Designing a nanobody against the RelE toxin

An arginine on a beta strand, with a tryptophan as its next neighbour, marks this site on RelE, the toxin of the RelEB toxin-antitoxin system from Gammaproteobacteria. The binder was a nanobody (VHH), and each round applied one or more changes to the running best version of it. All structures and outcomes here were predicted computationally, and none was checked by experiment.

Target sequence: MKTVIETPTFIKTSRKIWSEEEIEDFIEYISMNSHVGKVITHGKGLRKIRWGGHFLGKRGAGRVIYMNILEDKVVLLLAYKKGKKKTTTPDDLKTLLNELNDD

Starting nanobody: QVQLQESGGGLVQPGGSLRLSCAASGLTFSDYRMSWYRQAPGKERELVATTIAGSNYAQYADSVKGRFTISRDNAKNTVSLQMNSLKPEDTAVYYCNLSGDEDDEDVEYWGQGTQVTVSS

Backbone model:
């Protein structure tokens, strides 16, 4: 079970998509399953995972960008819905990574 | 090509049990959500149970909670649905569904379905 850290960007973006209860369920899930998400090509260890919240099925699903740090921490960096973000660009990835380093 | 093959359907008496299985082939990564849907005659297809890779994390429709259990074997890319205490209203075609994200696009695959009939 890993310690889950939320960045300011994740806190802001995830509230546009999910309720507090749904986010708590995601945090519990990812704390034990942080290796399931797809590794982002050239993303320097960033991973992407789909999360549907409490709605069953694929509608309303969002994506979470996150990273494993050391063997004991997961940092949640960004949440978005399909159609809200066309692609994850190298500049977007760099910005997210910089939030990790400035703590 | 991703392909899904369901098995395990059949006729059962009320109160009986069945176990459905779905084998997935052609997958290249493990973050796909695997689900069971069902469709009774004249009704909309509805989600029954869903799970994702890496754990036994699962969600169920209220009508089947406590009676149905979804499980998966990631090594074989299979998902199963144990159905206990079956009722006539569980009669439907059950479909295996696999959904995920490829290059920020939603992707979805369906099996052909397996009939479950609960009748006295």
């Amino acid at each position: 079970m890993k310690t889950v850290i939320e960045t300011p960007t994740f806190i802001k973006t995830s509230r546009k998509i999910w309720s507090e209860e749904e986010i708590e369920d995601f945090i519990e899930y990812i704390s034990m399953n942080s290796h399931v998400g797809k590794v982002i090509t050239h993303g320097k260890g960033l991973r992407k995972i789909r999360w549907g919240g409490h709605f069953l099925g694929k509608r309303g699903a969002g994506r979470v960008i996150y990273m494993n740090i050391l063997e004991d921490k997961v940092v949640l960096l960004l949440a978005y819905k399909k159609g809200k973000k066309k692609t994850t660009t190298p500049d977007d990835l760099k910005t997210l990574l910089n939030e990790l380093n400035d703590d | 090509q991703v392909q899904l093959q369901e098995s395990g359907g059949g006729l059962v008496q009320p109160g009986g049990s069945l176990r459905l299985s779905c084998a997935a082939s052609g997958l290249t990564f493990s973050d796909y959500r695997m689900s069971w849907y069902r469709q009774a005659p004249g009704k909309e297809r509805e989600l029954v149970a869903t799970t994702i890779a890496g754990s036994n994390y699962a969600q169920y429709a209220d009508s089947v909670k406590g009676r149905f259990t979804i499980s998966r074997d990631n090594a074989k890319n299979t998902v199963s649905l144990q159905m206990n205490s079956l009722k006539p209203e569980d009669t439907a075609v059950y479909y295996c569904n696999l959904s995920g994200d490829e290059d920020d696009e939603d992707v979805e695959y369906w099996g052909q379905g397996t009939q479950v009939t609960v009748s006295s």

Residues are numbered sequentially along each chain, not by an antibody scheme. The model could not place the starting nanobody on RelE with confidence.

1. Changing glycine 100 to leucine, in the nanobody's CDR3 loop, gave a design predicted to bind worse. Leucine added a hydrophobic side chain and restricted a flexible backbone, but neither version had a reliable placement, so no contact could explain the result. The starting design remained the running best.

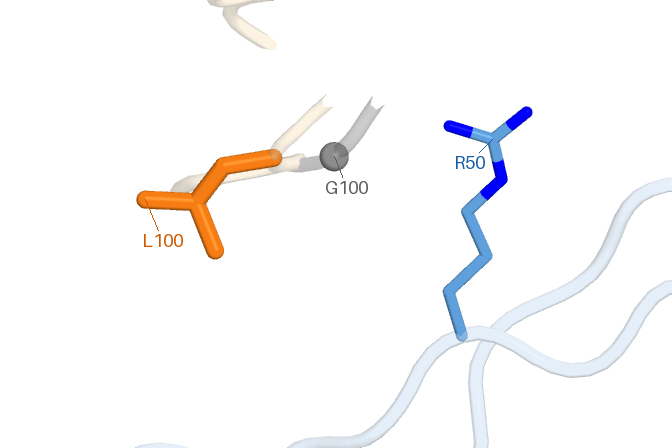
Glycine 100 to leucine with target Arg50, showing the old side chain in gray, the new one in orange and the target in blue. Dashes in these pictures mark polar contacts in a single prediction; a bond that most other predictions lack is treated as absent in the text.

2. Aspartate 104 to leucine, also in CDR3, was expected to reduce affinity and was dropped. It replaced a negative charge with a hydrocarbon of similar size. The charge may have been useful, although the binding geometry was uncertain both before and after.

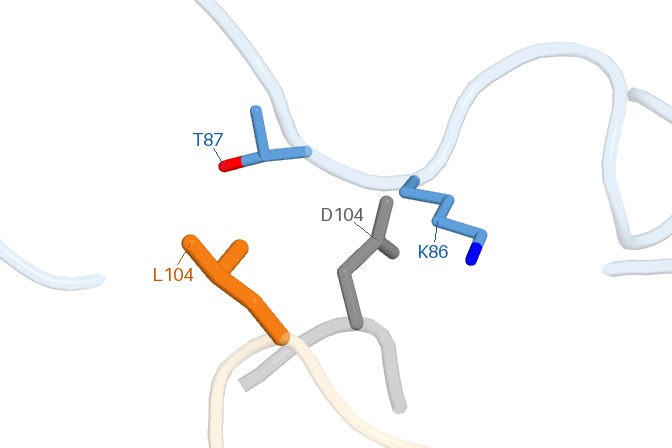
Aspartate 104 to leucine with target Lys86 and Thr87, the old binder laid onto the new pose.

3. Threonine 50 to valine and alanine 53 to serine in CDR2 came together with aspartate 104 to tyrosine in CDR3. The combination was inferior by the score and was not kept. It again removed the acid at 104, but with no trustworthy complex and three simultaneous changes, none could be singled out.

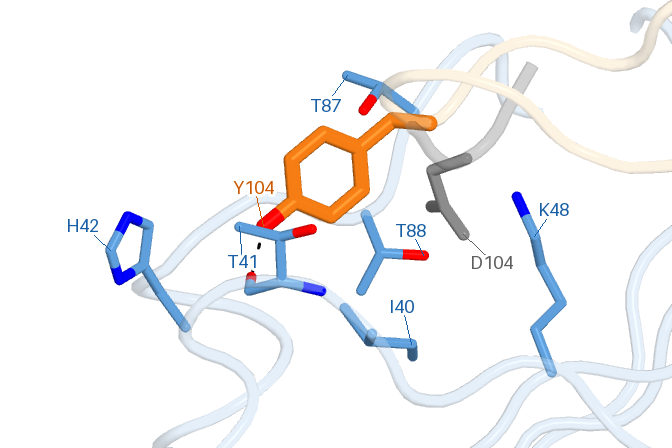
Aspartate 104 to tyrosine with target Ile40, His42, Lys48 and Thr87, the old binder overlaid on the new pose.

4. With aspartate 101 to asparagine in CDR3, the nanobody was less likely to bind, by the model. Asparagine keeps nearly the same shape while losing the charge, which suggested that the charge mattered. Neither design docked convincingly enough to reveal a partner, and the aspartate stayed.

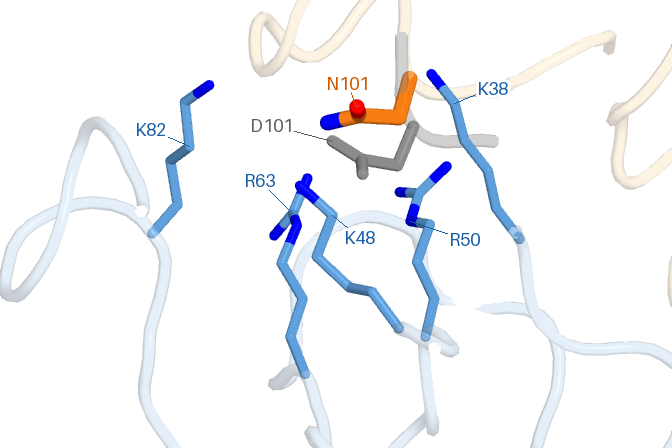
Aspartate 101 to asparagine with target Lys38, Lys48, Arg50, Arg63 and Lys82.

5. Aspartate 106 to glycine, further along CDR3, was predicted to bind worse and was set aside. The placement remained unresolved. Losing a carboxylate or loosening the loop could each have been responsible.

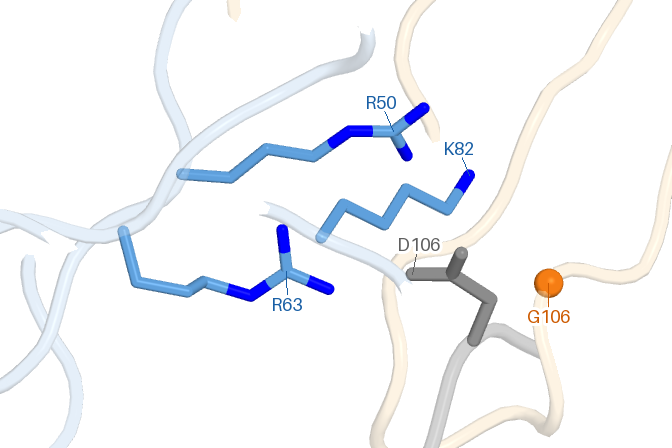
Aspartate 106 to glycine with target Arg50, Arg63 and Lys82.

6. This round combined glycine 54 to leucine in CDR2 with aspartate 101 to isoleucine and aspartate 103 to glycine in CDR3. Together they were expected to reduce affinity, so the start was still the running best. There were no dependable contacts to inspect, though the result fitted the earlier setbacks on removing CDR3 acids.

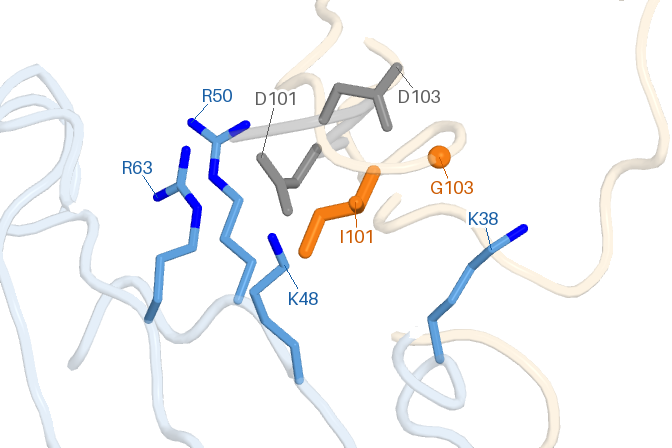
Aspartate 101 to isoleucine and aspartate 103 to glycine with target Lys38, Lys48, Arg50 and Arg63.

7. Glycine 100 to tyrosine in CDR3 was predicted to bind better and became the running best. The model now settled on a placement, yet the new ring only grazed target Arg50. So slight a contact hardly explained the gain. The tyrosine may instead have favored a loop shape that let its neighbours engage, since binder Ser99 now hydrogen bonded to target Arg50 and binder Asp101 formed salt bridges with target Lys48 and Arg63.

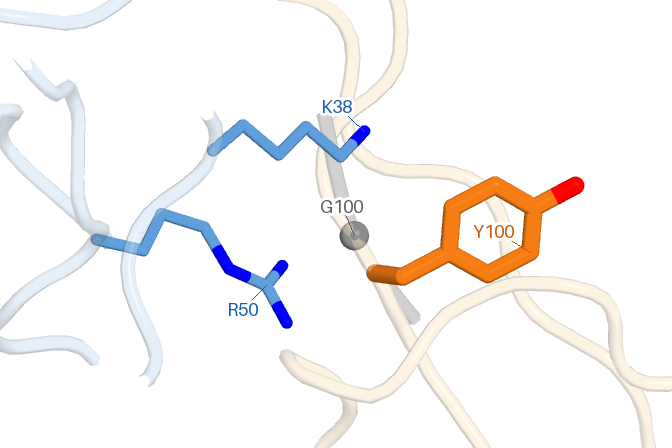
Glycine 100 to tyrosine with target Lys38 and Arg50.

8. Tyrosine 100 to glutamate made the design far less likely to bind, by the model. The light touch on target Arg50 gave way to an uncertain placement of the whole nanobody. An acid near an arginine looks attractive on paper, but negative charge apparently did not suit every CDR3 position. Tyrosine was retained.

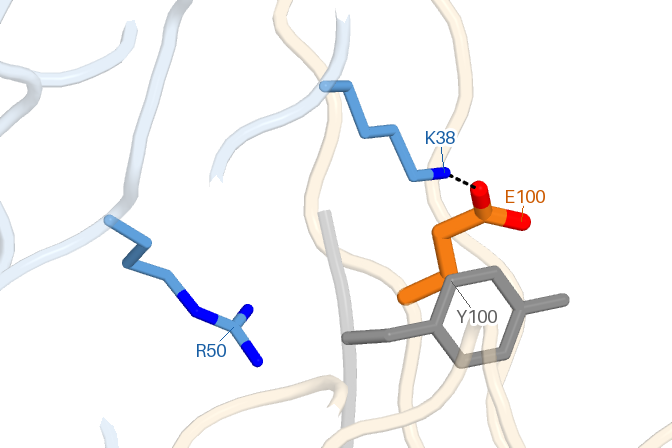
Tyrosine 100 to glutamate with target Lys38 and Arg50.

9. Serine 99 to tryptophan in CDR3 was inferior by the score and was discarded. The serine had hydrogen bonded to target Arg50 through both backbone and side chain, whereas the variant could not be placed reliably. Tryptophan lacks the hydroxyl and was probably too bulky for such a close polar contact.

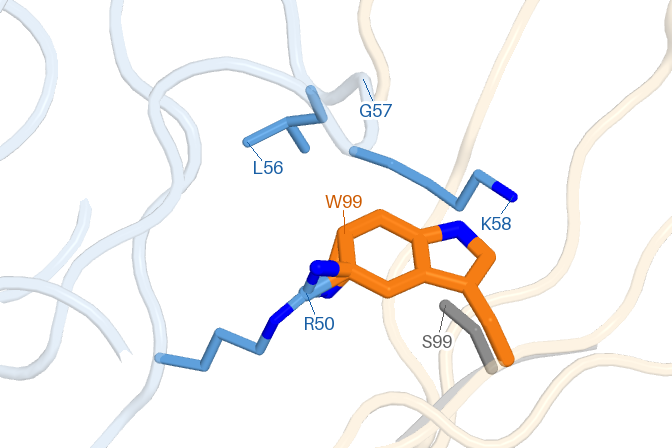
Serine 99 to tryptophan with target Arg50, Leu56, Gly57 and Lys58.

10. Glutamine 59 to arginine in CDR2 left predicted binding about the same. Both side chains rested against target Phe55, and arginine added a salt bridge to target Asp25. Elsewhere, target Lys82 switched its salt bridge from binder Asp106 to binder Glu105. The added ion pair may only have repaid the cost of taking its charges out of water. Glutamine stayed in the running best.

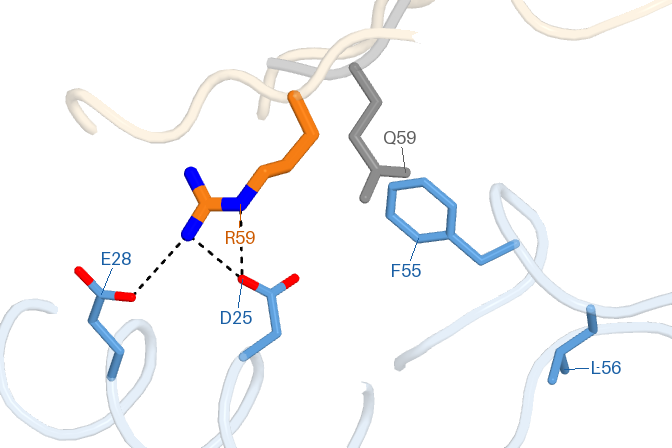
Glutamine 59 to arginine with target Asp25, Glu28, Phe55 and Leu56.

11. Isoleucine 52 to leucine and glycine 54 to proline in CDR2, together with serine 99 to tryptophan, were expected to reduce affinity sharply and were rejected. Binder Ile52 had lain against target Tyr29 and Trp51, binder Gly54 had brushed target Asn33, and the serine had held target Arg50. No credible arrangement survived. The tryptophan had already been unfavorable alone, and proline may have added backbone strain, but the CDR2 changes could not be judged separately.

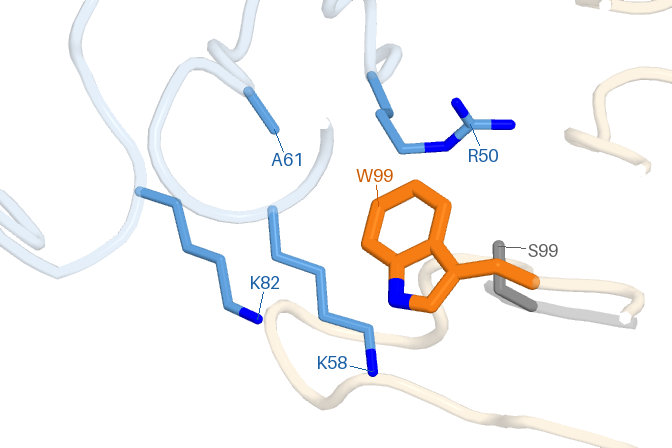
Serine 99 to tryptophan with target Arg50, Lys58, Ala61 and Lys82.

12. After the change of aspartate 101 to glutamate, the nanobody was predicted to bind worse. Glutamate kept the salt bridges to target Lys48 and Arg63 and gained a hydrogen bond from its backbone to target Lys38, but no longer packed against target Arg50. Binder Asp104 also lost its packing with target Tyr80 and picked up a hydrogen bond to the backbone of target Gly83. The extra methylene seemed to disturb the fit despite preserving the charge, and aspartate was kept.

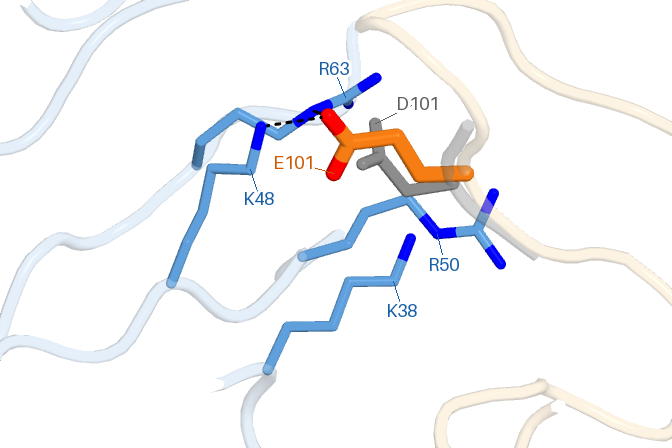
Aspartate 101 to glutamate with target Lys38, Lys48, Arg50 and Arg63.

13. Asparagine 56 to lysine and tyrosine 57 to phenylalanine in CDR2 were tried with serine 99 to glycine. The result was far inferior by the score and went no further. Binder Asn56 had made no lasting contact, while binder Tyr57 had leaned on target Tyr29 and Trp51. Afterwards the model lost confidence in the placement. Removing the serine hydroxyl that bonded to target Arg50 was a plausible cause, though it was not tested alone.

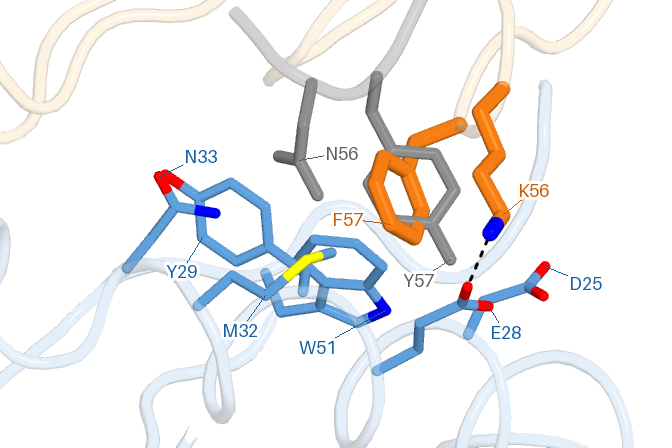
Tyrosine 57 to phenylalanine and asparagine 56 to lysine with target Asp25, Tyr29, Asn33 and Trp51.

14. Tyrosine 100 to tryptophan was expected to leave affinity essentially unchanged, and tyrosine was carried forward. Either ring only skimmed target Arg50. Since glycine, leucine and glutamate had all fared less well, the position appeared to prefer an aromatic side chain, for reasons the direct contacts did not reveal.

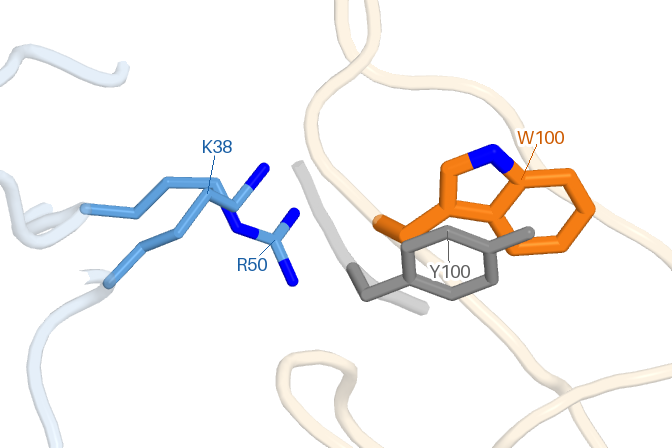
Tyrosine 100 to tryptophan with target Lys38 and Arg50.

15. Arginine 33 to tyrosine in CDR1 was combined with isoleucine 52 to leucine and tyrosine 57 to tryptophan in CDR2. This design was more likely to bind, by the model, and all three changes entered the running best. Binder Arg33 had hydrogen bonded to the backbone of target Gly52, but had also put a positive charge close to target Arg50. Tyrosine kept that bond, added one to the backbone of target Arg50 and packed against that residue. Binder positions 52 and 57 still met target Tyr29 and Trp51. Relief of charge repulsion was an appealing explanation, but the CDR2 changes could also have contributed.

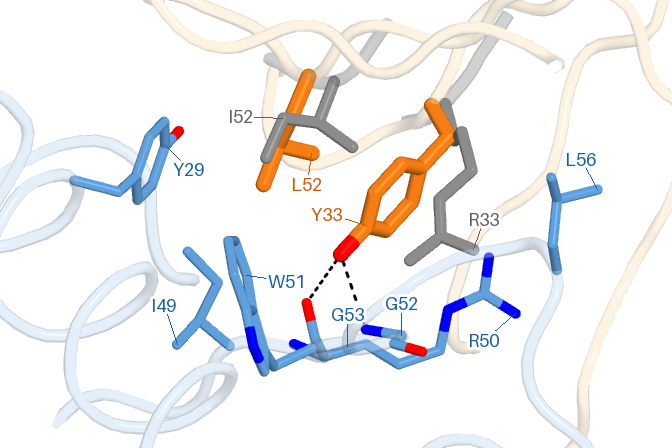
Arginine 33 to tyrosine and isoleucine 52 to leucine with target Tyr29, Arg50, Trp51 and Gly52.

16. Serine 30 to leucine in CDR1 was expected to enhance affinity and was adopted. Serine had made only glancing contact with target Val36, and leucine lightly touched both His35 and Val36 on the target. Over in CDR2, binder Ser55 gained backbone and side-chain hydrogen bonds to target Asn33. The benefit may therefore have come partly from a small shift in how the loops sat.

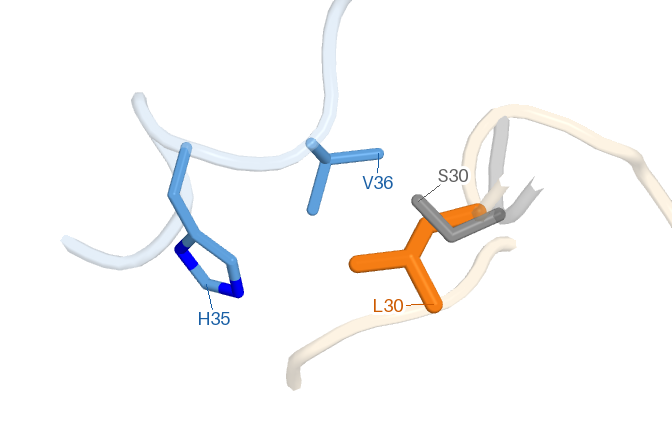
Serine 30 to leucine with target His35 and Val36.

17. Aspartate 31 to tyrosine in CDR1 was predicted to bind far worse and was not kept. Both residues packed against target Val36 and Lys38, but only aspartate could form the salt bridge with that lysine. Binder Phe29 also lost contact with the lysine, and binder Ser55 traded its hydrogen bonds to target Asn33 for packing against target Tyr29. The charge pair probably helped hold this side of the interface in position.

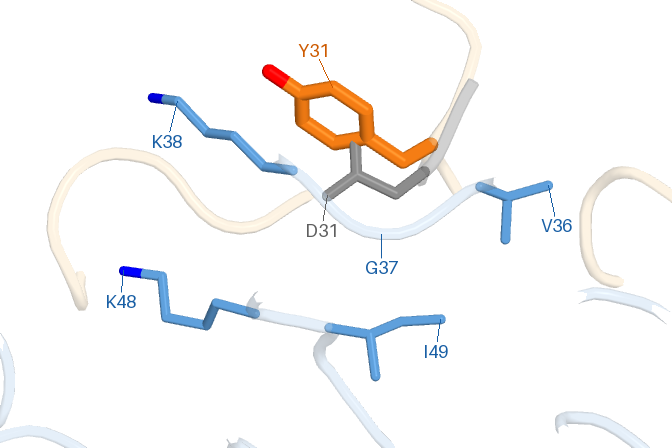
Aspartate 31 to tyrosine with target Val36, Gly37, Lys38, Lys48 and Ile49.

The best design overall came from round 16. It carried serine 30 to leucine, arginine 33 to tyrosine, isoleucine 52 to leucine, tyrosine 57 to tryptophan and glycine 100 to tyrosine. It was predicted to bind far better than the start, although confidence in its modelled interface was only moderate.

Final nanobody: QVQLQESGGGLVQPGGSLRLSCAASGLTFLDYYMSWYRQAPGKERELVATTLAGSNWAQYADSVKGRFTISRDNAKNTVSLQMNSLKPEDTAVYYCNLSYDEDDEDVEYWGQGTQVTVSS

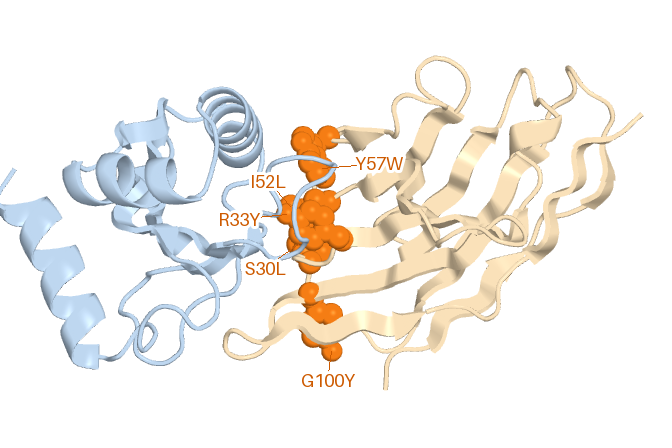
The whole final complex, with the target in pale blue, the binder in pale orange and the side chains that differ from the start as orange spheres.

For this target, the predictions favored well-placed acids facing the basic surface. Binder Asp101 and Asp104 paired with target Lys48 and Arg63, binder Asp106 with target Arg50, Arg63 and Lys82, and binder Asp31 with target Lys38. Around target Arg50, the preferred nanobody also had a small hydrogen-bonding serine at 99, an aromatic ring at 100 and a neutral tyrosine at 33, the last tested only in combination.

On the target's aromatic residues, the favored design relied mostly on hydrophobic packing. Binder Leu52 and Trp57 covered target Tyr29 and Trp51, while binder Gln59 and the framework residues Leu47 and Ala61 met target Phe55. Leucine was preferred to serine at binder position 30, and came with hydrogen bonds from binder Ser55 to target Asn33.

The predictions argued against removing the binder's aspartates at 31, 101, 104 or 106, lengthening the one at 101, putting a bulky residue at 99, or using leucine or glutamate at 100. A positive charge beside target Arg50 also looked worth avoiding.